# Changes to a minibinder against a sigma-70 family sigma factor

The target is a sigma-70 family RNA polymerase sigma factor.

Target sequence: MEQPTESAALAQWDAEKRRLTVLAYNMLGVWAQAEDVVSEVAEQLLKLTPAATEQVRNWPAFLTTLATRRAIDVLRSAQRQRTDYVGEWLPEPVGQLALPEDEALTGSMLRLGVLFLLEELSPQTRAAYVLHHALGYKAAEIAEVLEASPAAVRQLLSRAGKKLGHTEAPSREASEISSLLSKVVAAIRHGDAEELVQLLAKDAVLYSDGGGKARAALNPVLGAQRIARFLVGVERKNPGRSVFLGEMNQAPALLFKLAGRQDVVAIEVAAGHIQTILLVSNPDKLSHASAQWTILDG

Starting binder: MLKKLEKEYDEKKDEAFMRHVKVFKGIKEYYKKKGSSEKNKKELEYYKKLLDKKFKKEMDALEKKYDKLFKKYR

All structures and binding outcomes here are computed predictions, with no measurements behind them.

## K56E

The starting binder is our first baseline. Its K56, in helix 2, rests against target Q155. Put simply, K56E is predicted to make this binder stick less tightly. Glutamate only grazes target Q155 and R159, so the shorter side chain may give up packing without gaining a salt bridge.

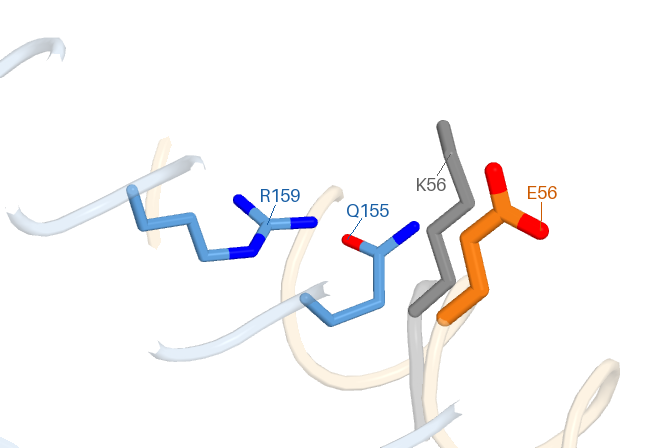
K56E near target Q155 and R159, with the old side chain gray, the new one orange and target residues blue. Dashes in these pictures mark polar contacts in a single prediction; a bond that most other predictions lack is treated as absent in the text.

## D52N

Binder D52, in helix 2, hydrogen-bonds to target S149 and touches A151. From what the model says, D52N likely diminishes binding sharply. The variant cannot be placed reliably on the target. Asparagine is similar in size but neutral, suggesting that this site prefers a charged hydrogen-bond acceptor.

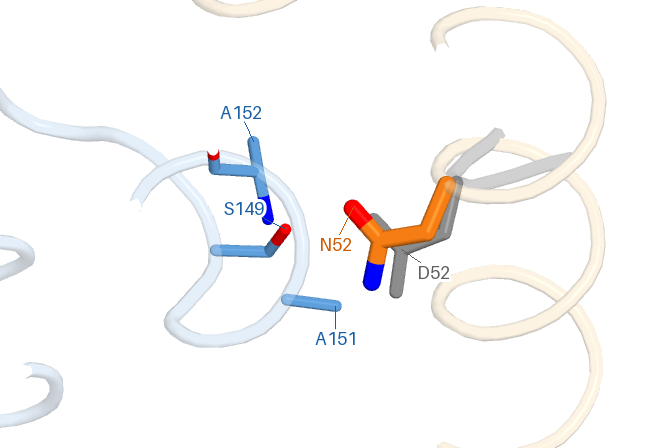
D52N overlaid on the baseline, with target S149, A151 and A152.

## D60E

Binder D60, in helix 2, forms a salt bridge with target R159. Basically, D60E pushes predicted binding far downward, and no dependable binding arrangement emerges. Since the charge is preserved, the extra methylene may put the carboxylate in an unsuitable position.

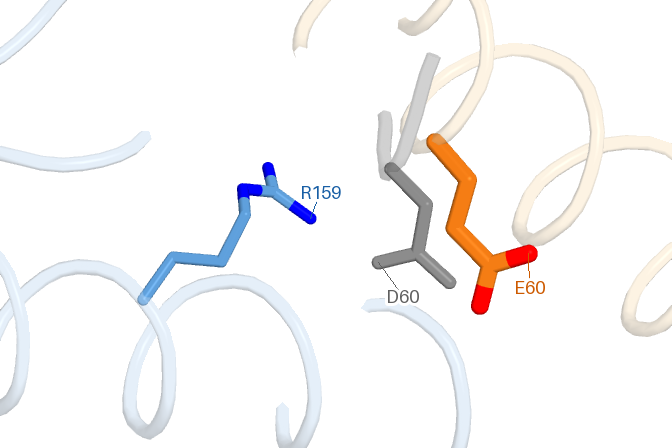
D60E beside target R159.

## F17Y

Binder F17, in helix 1, nestles among target Q124, L146, A148 and L156. What happens to predicted binding with F17Y is that it drops steeply. The docking becomes uncertain. This largely nonpolar pocket may lack the room or a hydrogen-bond partner for the added hydroxyl.

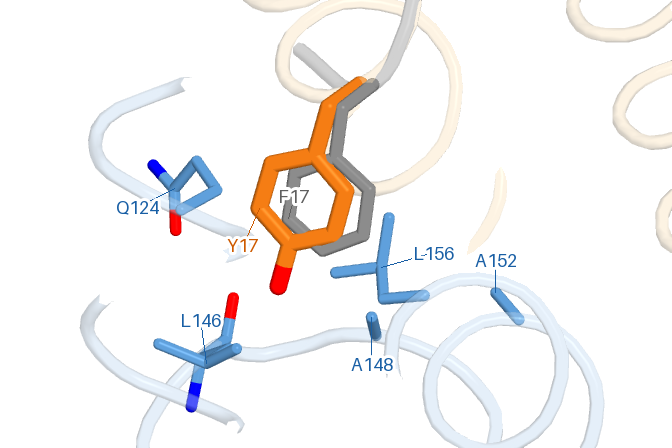
F17Y overlaid on the baseline, among target Q124, L146, A148 and L156.

## K25Y

Binder K25, in helix 1, lies along target E147 and forms a salt bridge with it. In the K25Y variant, the binder's predicted hold is much weaker. Its placement is unreliable, plausibly because a neutral ring cannot replace the charge pairing.

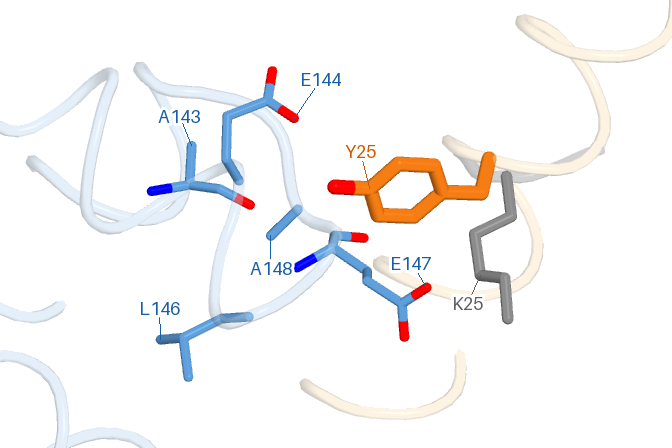
K25Y overlaid on the baseline, near target E144, L146 and E147.

## D14K

Binder D14, in helix 1, makes a salt bridge with target R76. Put simply, D14K is expected to make the binder stick far less tightly. The model finds no convincing complex. Reversing the charge probably turns attraction to the arginine into repulsion.

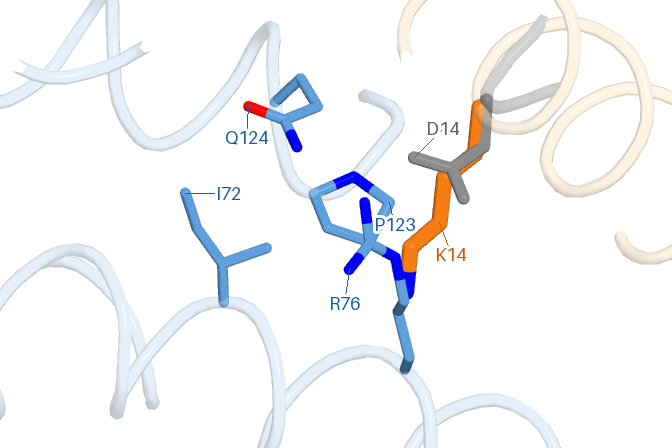
D14K overlaid on the baseline, near target R76, P123 and Q124.

## E63L

Binder E63, in helix 2, joins D60 in pairing with target R159. From what the model says, E63L likely diminishes binding greatly, leaving the binder's position in doubt. Leucine cannot form a salt bridge, and D60 alone appears insufficient to secure this arginine.

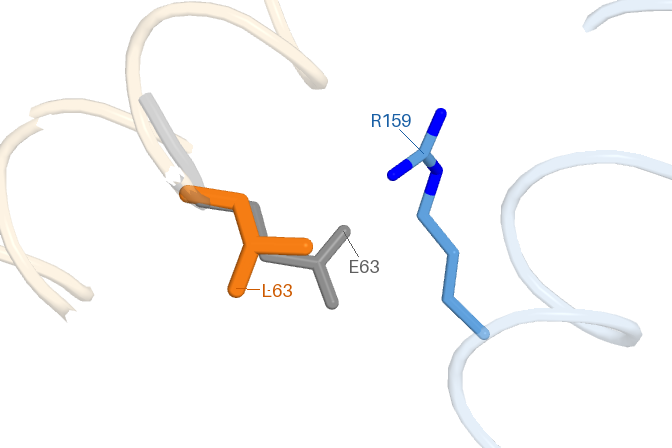
E63L overlaid on the baseline, beside target R159.

## D10H

Binder D10, in helix 1, only brushes target E120 and S122. Basically, D10H pushes predicted binding upward. Histidine hydrogen-bonds to the backbone of target E119 and settles against E120 and L121. The gain may reflect both these contacts and the removal of a negative charge near two glutamates. D10H is carried into the baseline.

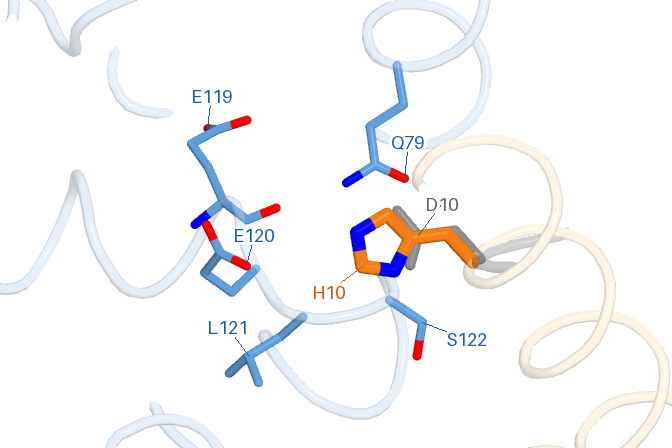
D10H with target E119, E120, L121 and S122.

## K7L

In this baseline, binder K7 in helix 1 makes only glancing contact with target R80 and T83. What happens to predicted binding with K7L is that it goes up substantially. Leucine fits against target Q79, R80 and T83. Elsewhere, binder K3 gains contact with target T83, binder V21 meets target A148, and binder E6 no longer sits near the like-charged target E120.

Polar side chains have nonpolar stretches, and leucine probably exploits these while removing a positive charge beside the target's arginine. The baseline is now D10H/K7L.

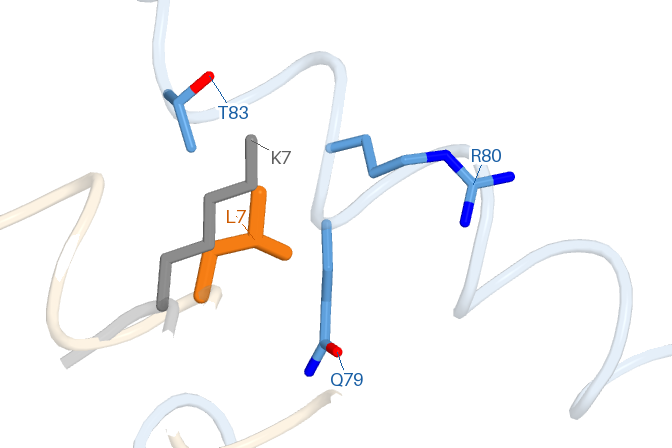
K7L with target Q79, R80 and T83.

## K56E on the D10H/K7L baseline

Binder K56 still rests against target Q155. In this K56E variant, the binder's predicted hold is essentially unchanged. Glutamate keeps the Q155 contact and adds a hydrogen bond to target R159 involving backbone. Retaining that packing may explain why a change that hurt earlier is tolerated here. The baseline keeps K56.

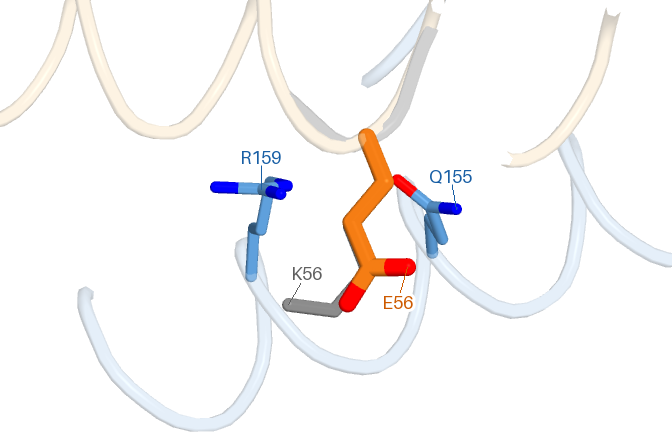
K56E beside target Q155 and R159.

## D52S

Binder D52 again starts out bonded to target S149 and touching A151. Put simply, D52S is predicted to make the binder stick less tightly. Serine preserves the hydrogen bond but loses A151, and binder V21 loses target A148. Together with D52N, this suggests that a neutral polar group cannot fully replace the carboxylate.

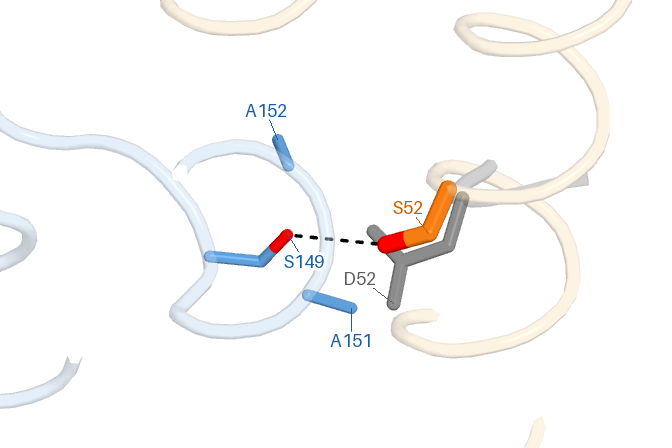
D52S with target S149, A151 and A152.

## Y9E

Binder Y9, in helix 1, has no consistent contact with the target. From what the model says, Y9E likely has little effect on binding. Glutamate forms a salt bridge with target K163, and binder H10 gains hydrogen bonds to target Q79 and the E120 backbone. However, binder K13 leaves target S122 and approaches the like-charged K163. These effects may cancel, and the change is not kept.

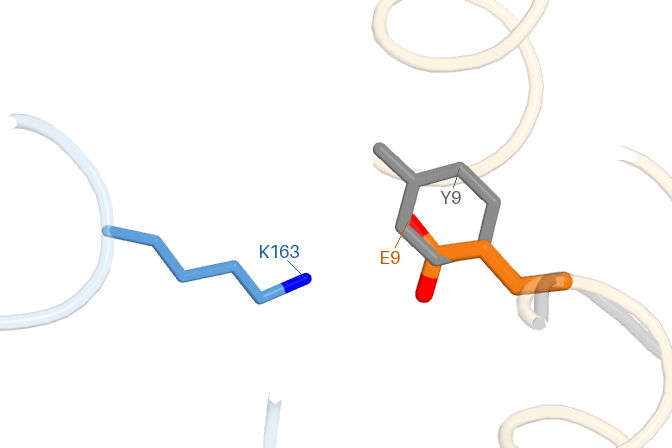
Y9E beside target K163.

## F24Y

Binder F24, in helix 1, lies against target A148 and S149. Basically, F24Y leaves predicted binding about where it was. Tyrosine makes the same contacts, so its hydroxyl presumably finds room here that it lacks at position 17. The baseline keeps F24.

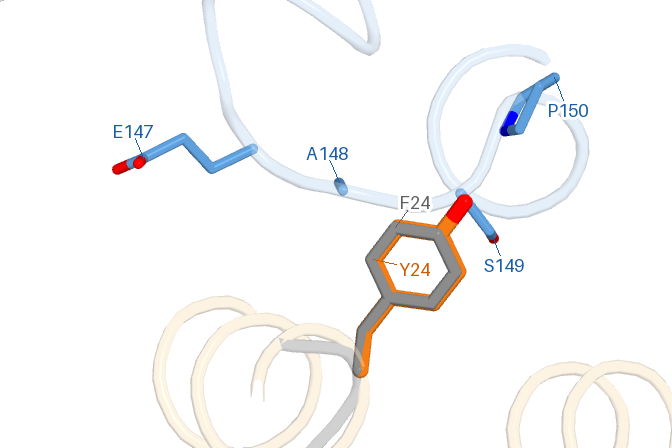
F24Y near target E147, A148, S149 and P150.

## K3Y

Binder K3, in helix 1, touches target T83 and hydrogen-bonds to the backbone of loop residues Y85 and G87. What happens to predicted binding with K3Y is that it falls sharply. The binder docks differently, with tyrosine against target V232, G233 and R236. Losing lysine's amino group may release the original anchor on the loop.

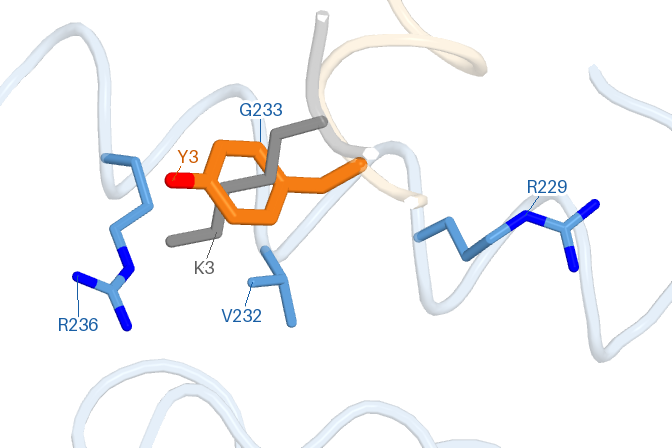
K3Y with the baseline binder overlaid on the variant, near target V232, G233 and R236.

## K3L

Leucine now replaces the same binder lysine, which reaches past target T83 to Y85 and G87. In the K3L variant, the predicted hold is far weaker, and no trustworthy docking appears. Neither leucine nor tyrosine supplies a flexible, charged hydrogen-bond donor, which this stretch of backbone seems to need.

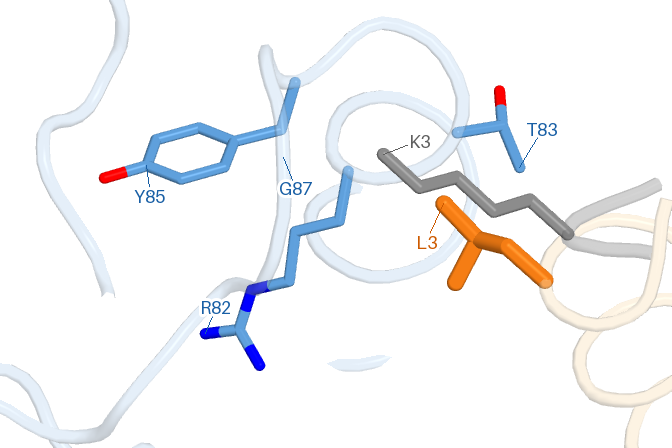
K3L overlaid on the baseline, near target T83, Y85 and G87.

## Y9F

This change removes the hydroxyl from binder Y9, which has no lasting target partner. Put simply, Y9F is expected to make the binder stick about as before. Phenylalanine merely skims target K163. As with Y9E, the result suggests a peripheral position, and Y9 stays.

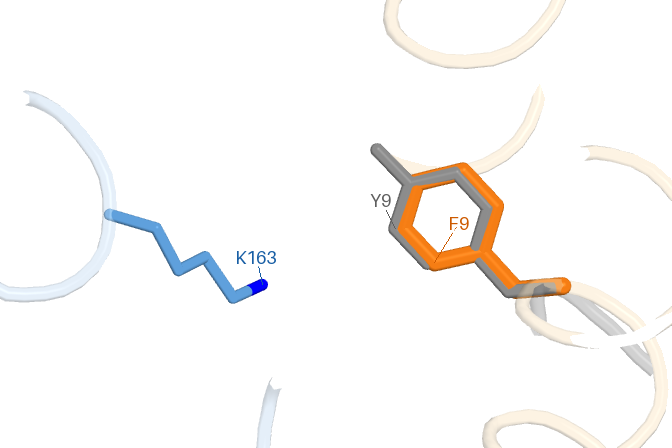
Y9F beside target K163.

## D14T

Binder D14 remains paired with target R76 in the baseline. From what the model says, D14T likely diminishes binding severely. Threonine touches target R76 and Q124 and hydrogen-bonds to Q124, but the salt bridge is gone. Both this result and D14K point to the importance of negative charge here.

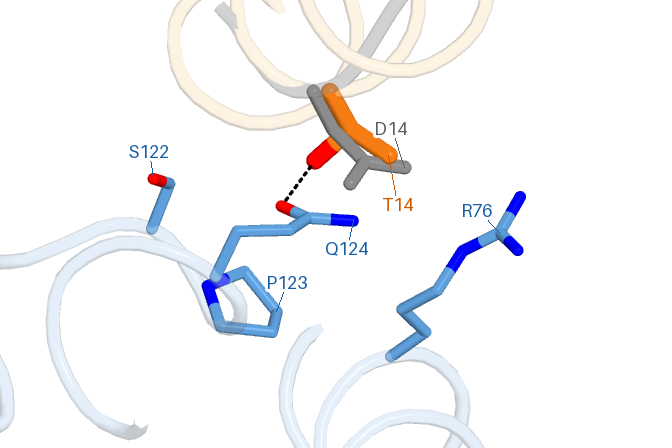
D14T with target R76, S122, P123 and Q124.

## The final design

The best design is D10H/K7L, predicted to bind far better than the starting binder and modelled with a confident interface.

Final binder: MLKKLELEYHEKKDEAFMRHVKVFKGIKEYYKKKGSSEKNKKELEYYKKLLDKKFKKEMDALEKKYDKLFKKYR

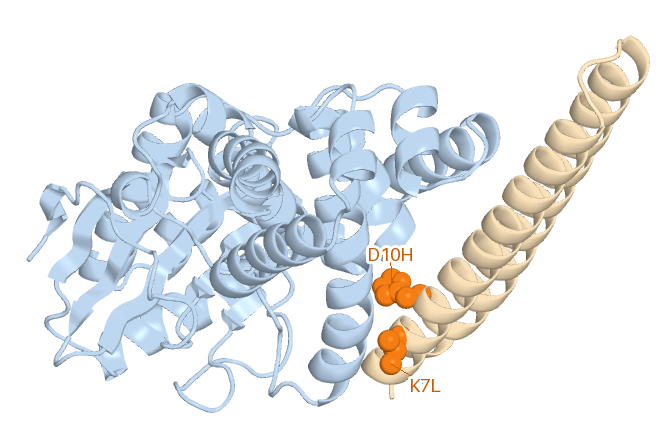
The final complex, with the target pale blue, the binder pale orange and the changed side chains L7 and H10 as orange spheres.

## What this target wants from a binder

The predictions favor specific charge pairs: binder D14 with target R76, binder K25 with target E147, and binder D60 and E63 with target R159. They also favor lysine at binder position 3 for the target's Y85 and G87 backbone, and aspartate at binder position 52 for target S149.

Alongside these polar anchors, they favor leucine at binder position 7 against target Q79, R80 and T83, histidine at position 10 beside target E119 to S122, and phenylalanine at position 17 in the pocket around target L146 and L156. Binder H20, V21, F55 and M59 also line the modelled interface, but no variant tests them.

Binder position 9 tolerates both changes tried, position 24 accepts phenylalanine or tyrosine, and position 56 accepts glutamate only on the later baseline. The predictions argue against neutralizing or reversing the anchoring charges, lengthening binder D60, or adding a hydroxyl to binder F17.